# Designing an antibody Fv against the Streptococcus arginine repressor

Target, the Streptococcus arginine repressor (residues unprefixed): MEDALIMLKPVQNQVILKTLPGLTQSFGSILDSMQLVEITATVCGDDTCLIICKDNETAVKCFEHLCYYTPPFFFCNE

Starting Fv (heavy chain H:, light chain L:, each numbered sequentially): VH: QVQLVQSGAEVKKPGESVKVSCKASGYTGTGYKMHWVRQAPGQGLEWMGWIIIENGLTQYNEKFKGRVTITADKSTSTAYMELSSLRSEDTAVYYCARYTLSNSYWGQGTTVTVSS VL: DIQMTQSPSSLSASVGDRVTITCKASQNILIFLAWYQQKPGKAPKLLISSATNLQSGVPSRFSGSGSGTDFTLTISSLQPEDFATYFCQQLIRIPVTFGQGTKVEIK

In silico complex, binder last:
Amino acid sequence: MEDALIMLKPVQNQVILKTLPGLTQSFGSILDSMQLVEITATVCGDDTCLIICKDNETAVKCFEHLCYYTPPFFFCNE
Amino acid sequence: QVQLVQSGAEVKKPGESVKVSCKASGYTGTGYKMHWVRQAPGQGLEWMGWIIIENGLTQYNEKFKGRVTITADKSTSTAYMELSSLRSEDTAVYYCARYTLSNSYWGQGTTVTVSS
Amino acid sequence: DIQMTQSPSSLSASVGDRVTITCKASQNILIFLAWYQQKPGKAPKLLISSATNLQSGVPSRFSGSGSGTDFTLTISSLQPEDFATYFCQQLIRIPVTFGQGTKVEIK
């Protein structure tokens, strides 16, 4: 629990960001600062964000860019 | 418990290359980034780059552009950092490190000395 | 890139003194800051994660505070074993960057 995972995972035309309650706004701010063209829309709940891309290929590129630019403690789980 | 164990000290001449290894043990999962950080004598810490062990995706600090190559062997949970065209300014202790939200894990360091 | 600036670069203090080290980020890093202790010939030891979270096994005389751009490490009562260099590190984005360090010497 103390070493909670903040995780990115590509699923079809989406990238899933699994986070913790209370951190979603902080990570949303980080995502916005990246201004990735691959992102069509983002839907965030309490501990999960869906990052929606136009197709599966775009989602893979988005996932790689997110892994490249997000905080060093993010897990990148294909 | 997580452990990062690095290869031993190296003495090199200018123009040569060095390859440092970092073996991870103590837990499973390969989606993490393994980072490389160096520290010249009496200096601060300098980030060099990272690799995701599972898929080989890398990022490098632009300062080292073209001279650093980071690779991994996921079957042995070992990352490698190779620095080429060595200069005396590359004399440093080289660390591997892994970060989580609440923790950081560091190898013991590998001293690389570059001298004529 | 996010620059991390520490103050002071060095200090001398007596056993029992309260020591304060500051770290300023060139951009908002929220709470994603770590504090390390480093002794000669050793890898950095994590003291504080996420600006305020004291690591297991670290004495309670160490504490961290701040968010955004201004952060403080405090040693409430300096002990002889606290002779070391202290670094801050931002963990909000790549490249990961570190403060230049604060050398603490015990008189």

All structures and binding effects here are computed estimates that experiments would have to confirm.

## Round 1

Once H:Y32W, H:E54R and H:S102N are in the sequence, predicted affinity is higher. In CDR-H1, H:W32 offers F75 a broader ring than tyrosine does, which may help. H:N102 gives up serine's hydrogen bond to D3, and position H:54 makes no lasting contact either way. No single swap can be credited, and all three enter the reference, the best design so far.

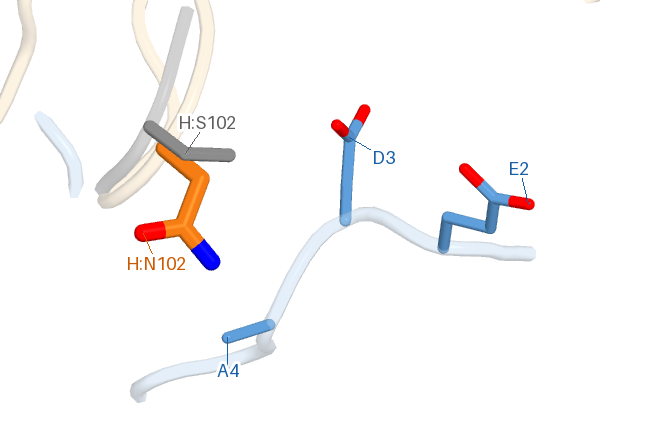
H:S102N near E2, D3 and A4, with the old side chain gray, the new one orange and target residues blue. Each close-up shows one of several predicted models, with close polar atoms joined by dashes; the text goes by what most predictions agree on, which may be fewer bonds.

## Round 2

The swaps are H:N55L and L:I92M, and predicted binding improves. In CDR-H2, H:L55 loses asparagine's hydrogen bond to E78 but still lies against it and now reaches F63, plausibly a good trade beside an aromatic ring. L:M92 covers I30, as isoleucine did. Both join the reference.

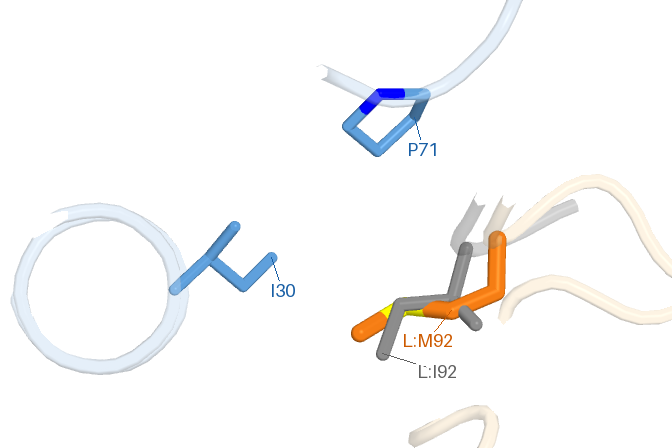
L:I92M beside I30 and P71.

## Round 3

The variant with H:G29Y, H:W32Y and L:I94F is expected to bind about as strongly as the reference. In CDR-L3, L:F94 settles against Y68 and P72, which isoleucine only grazes. H:Y32 meets L5 as well as F75, while H:Y29 finds no steady partner. Gains and costs may cancel, and the reference stays.

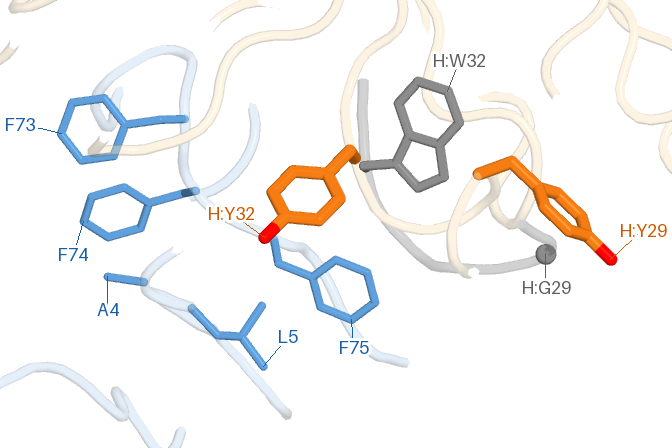
H:W32Y and H:G29Y near A4, L5 and F73 to F75.

## Round 4

For H:W32Y, H:N103K and L:I94F, the prediction is essentially unchanged binding. L:F94 again engages Y68 and P72, and H:Y32 keeps F75. In CDR-H3, however, H:K103 merely brushes E2, and both H:103 and H:Y105 lose their hydrogen bonds to D3, perhaps offsetting the added packing. Nothing is kept.

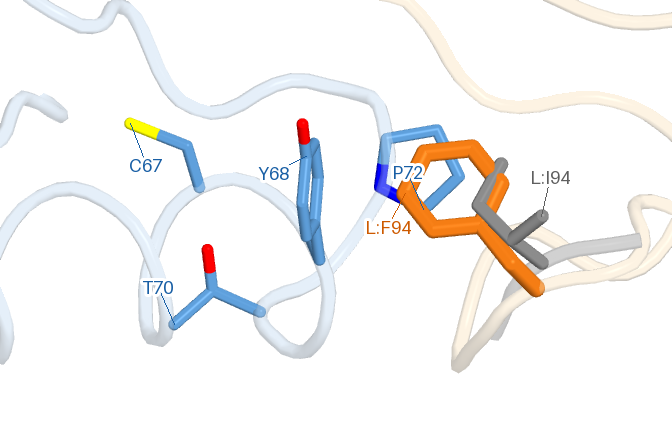
L:I94F with C67, Y68, T70 and P72.

## Round 5

By the model's reckoning, H:G29Y with H:W32Y gives a weaker binder than the reference. H:Y29 now reaches F75 and H:Y32 spans F73 to F75, so the contacts don't explain the loss. This is round 3 without L:I94F, which suggests that the phenylalanine was compensating there. The pair is dropped.

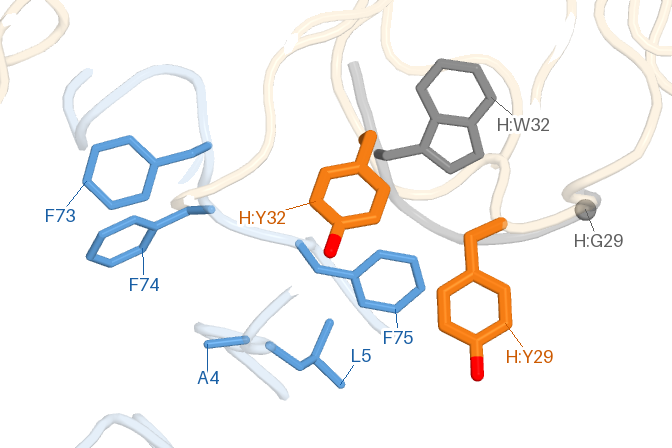
H:W32Y and H:G29Y alongside A4, L5 and F73 to F75.

## Round 6

With H:T30L, H:L101Y and L:F32Y in place, predicted affinity is far lower, and the complex cannot be modelled reliably. In the reference, H:T30 skims F75, H:L101 nestles among A4, I6 and F73, and L:F32 lies against F27 and F73. Either tyrosine might crowd these nonpolar surfaces or bury an unpaired hydroxyl. The reference stands.

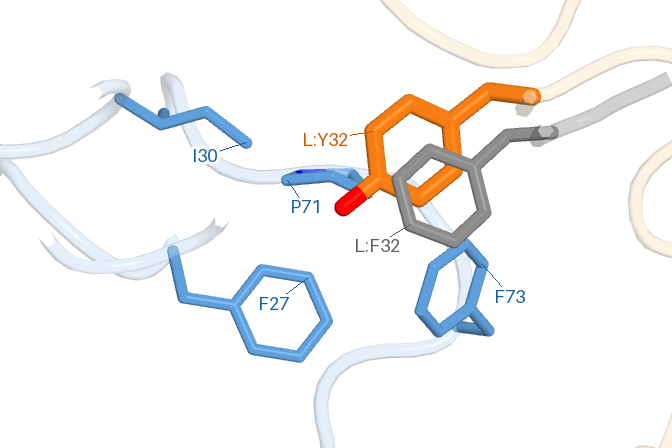
L:F32Y laid onto the reference pose, with F27, I30, P71 and F73.

## Round 7

Next come H:G31L, H:L55M and L:I94V, and computed binding worsens sharply. H:L31 touches F75 but forfeits glycine's backbone hydrogen bond with C76, on a target strand. H:M55 keeps F63 and loses E78, L:V94 remains marginal, and H:Y105 lets go of D3. The lost hydrogen bonds are plausible causes, and the swaps are discarded.

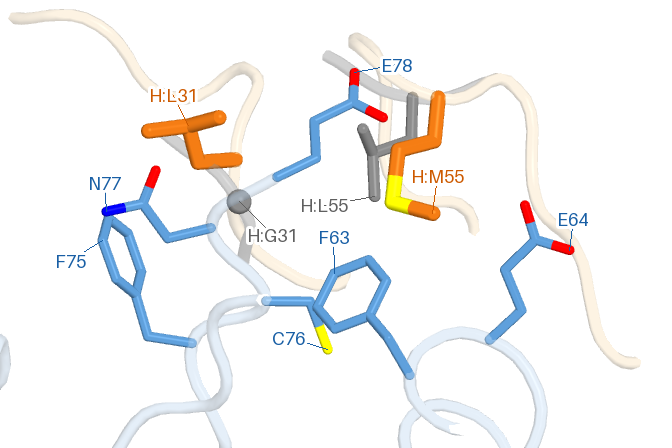
H:G31L and H:L55M with F63, E64 and F75 to E78.

## Round 8

The variant carrying H:L101Y, L:I94L and L:V96L appears, in prediction, to bind far less strongly, with no dependable structure. H:L101Y recurs from round 6, strengthening the suspicion that tyrosine fits poorly among A4, I6 and F73. Enlarging L:V96, which already rests on P72, could also cause crowding. None is retained.

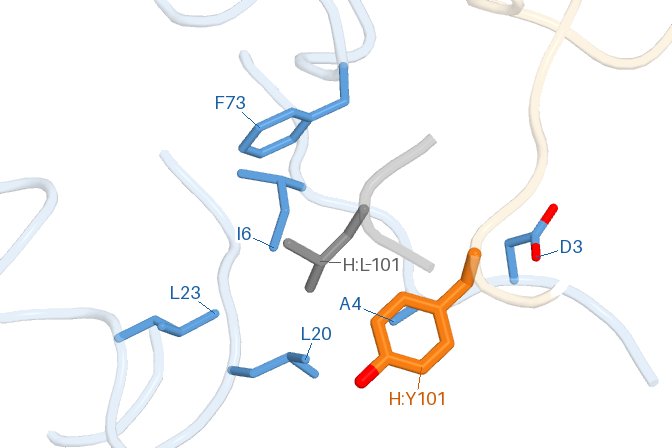
H:L101Y laid onto the reference pose, among D3, A4, I6, L20, L23 and F73.

## Round 9

For H:G31R, H:L57I and H:N102E, the computed verdict is greatly weakened binding. H:R31 preserves the C76 backbone bond and touches F75, and H:I57 gains packing on E64. But H:E102 places a negative charge beside D3, so repulsion is a reasonable suspect, though the arginine may contribute. The reference is unchanged.

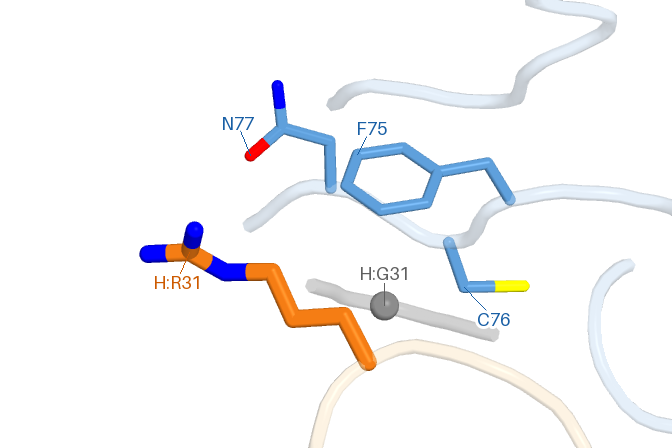
H:G31R beside F75, C76 and N77.

## Round 10

The model rates the H:K33S, H:Y99R and H:L101K variant a much weaker binder and cannot place it with confidence. Serine is probably too short to repeat the H:K33 hydrogen bond to the C67 backbone. The other swaps would bring charges toward the nonpolar P72, F73 and I6. All are dropped.

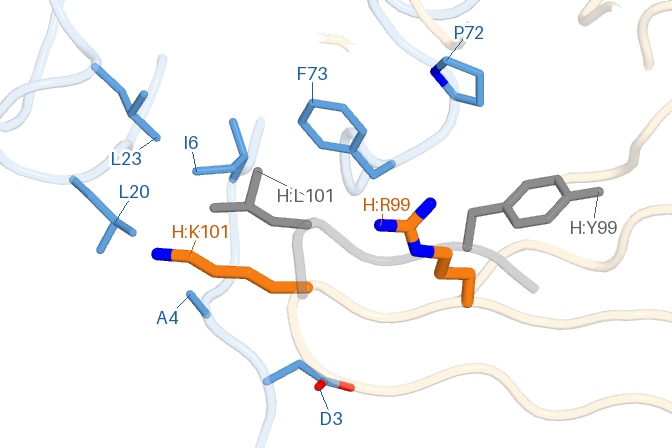
H:L101K and H:Y99R laid onto the reference pose, near D3, A4, I6, L20, L23, P72 and F73.

## Round 11

Once H:G29Y and H:N103K are introduced, expected affinity is much lower. H:Y29 has no steady contact, and H:K103 leans on D3 without asparagine's hydrogen bond. These changes hardly explain so large a drop, although replacing a flexible glycine could strain CDR-H1. Neither swap is kept.

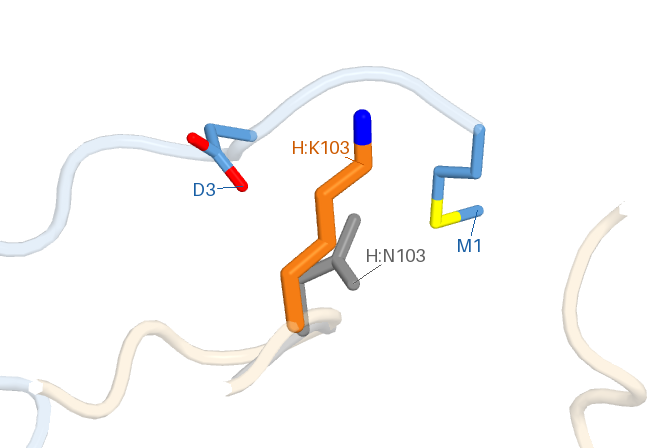
H:N103K near M1 and D3.

## Round 12

Here the swaps are H:W32Y and H:K33T, and predicted binding worsens greatly, leaving no trustworthy pose. Tyrosine at H:32 is compatible with a bound structure in several earlier rounds, so suspicion falls on threonine. Like serine, it probably cannot reach the C67 backbone. The reference holds.

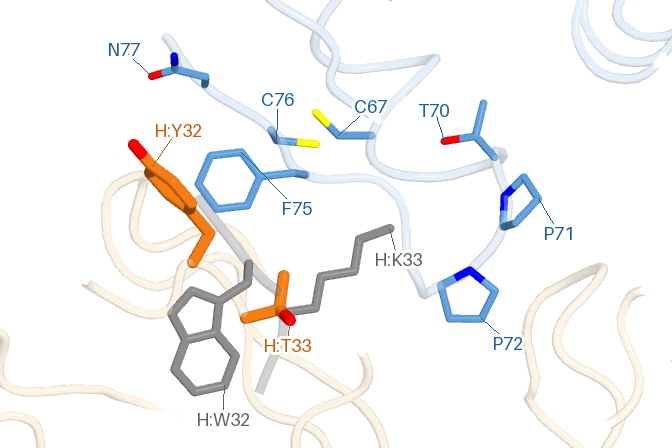
H:W32Y and H:K33T laid onto the reference pose, with C67, T70 to P72 and F75 to N77.

## Round 13

With H:G31L, L:I31V and L:L91R, the Fv is predicted to bind far less strongly, and its placement is uncertain. H:G31L again threatens the C76 bond, while arginine replaces a leucine lying against P72 and F73, a poor setting for charge. L:I31 only grazes L23, so trimming it probably matters less. The variant is set aside.

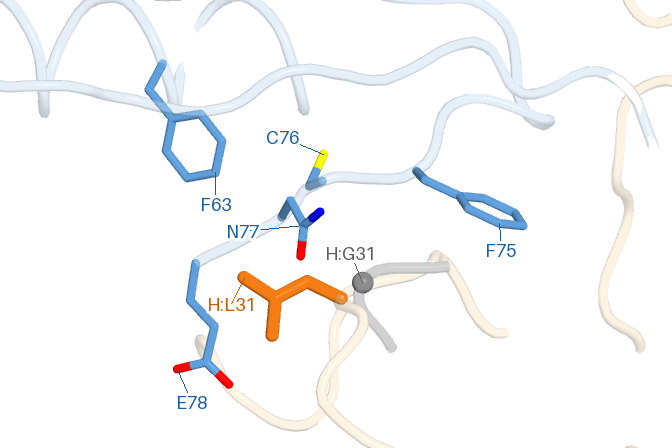
H:G31L with F63 and F75 to E78.

## Round 14

For H:T58K, H:N103K and L:I94F, the prediction is improved binding. L:F94 covers Y68 and P72, and H:K103 now hydrogen-bonds to the M1 backbone while resting on D3. H:K58 keeps threonine's backbone bond to Y68, and H:K33 gains a bond to the F74 backbone. Only H:K58 and the retained H:W32 distinguish this from round 4, so either may supply the advantage. This becomes the reference.

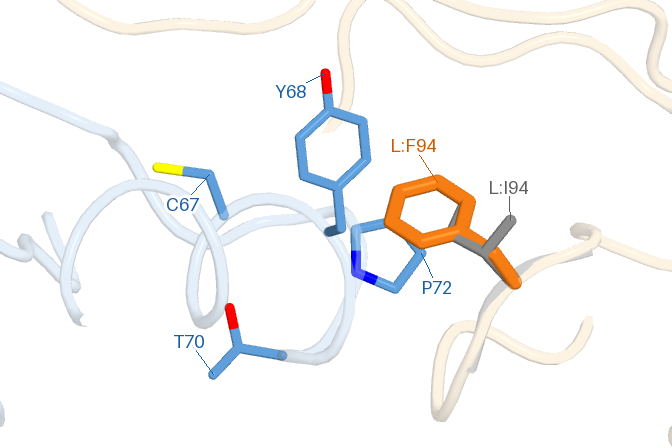
L:I94F among C67, Y68, T70 and P72.

## Round 15

By the model's estimate, H:I52K, H:L57F and H:L101E make a far weaker binder, with no reliable pose. Charges replace hydrophobic side chains against C76 and among A4, I6, L23 and F73, where shedding water is probably costly. Phenylalanine may also crowd E64 and C67. None is carried forward.

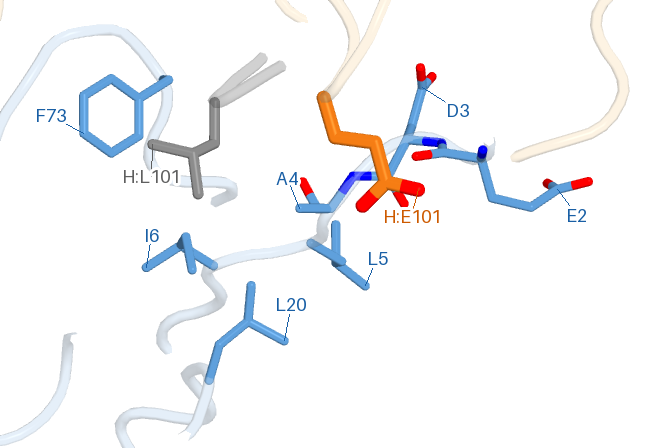
H:L101E laid onto the reference pose, near E2 to I6, L20 and F73.

## The final design and what the target wants

The round 14 design is best overall, with a confidently modelled interface and predicted binding far stronger than at the start.

Final Fv: VH: QVQLVQSGAEVKKPGESVKVSCKASGYTGTGWKMHWVRQAPGQGLEWMGWIIIRLGLKQYNEKFKGRVTITADKSTSTAYMELSSLRSEDTAVYYCARYTLNKSYWGQGTTVTVSS VL: DIQMTQSPSSLSASVGDRVTITCKASQNILIFLAWYQQKPGKAPKLLISSATNLQSGVPSRFSGSGSGTDFTLTISSLQPEDFATYFCQQLMRFPVTFGQGTKVEIK

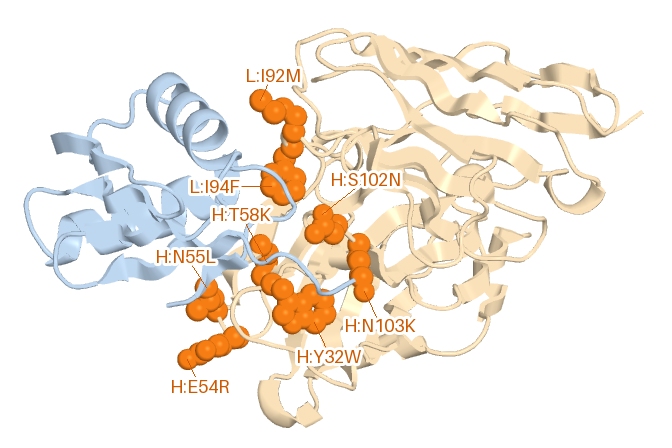
The final complex, with the target pale blue, the binder pale orange and side chains that differ from the start as orange spheres.

The predictions favor nonpolar cover for the target's P72, F73 and F75: leucine at H:101 and L:91, valine at L:96, and aromatics at H:32, L:32 and L:94. L:F94 and H:W50 also cover Y68, while H:I52, H:L55 and H:L57 extend the packing across C76, F63 and C67.

The favored polar anchors are H:G31, pairing with the C76 backbone, the long H:K33, reaching the C67 and F74 backbones, and H:Y105, bonding to D3. Lysine at H:103 appears to depend on context.

The predictions argue against shortening H:K33, replacing H:G31, putting tyrosine at H:29 or H:101, charging the hydrophobic positions, or placing an acid beside D3. Because swaps come in groups, these warnings remain inferences, firmest where several rounds agree.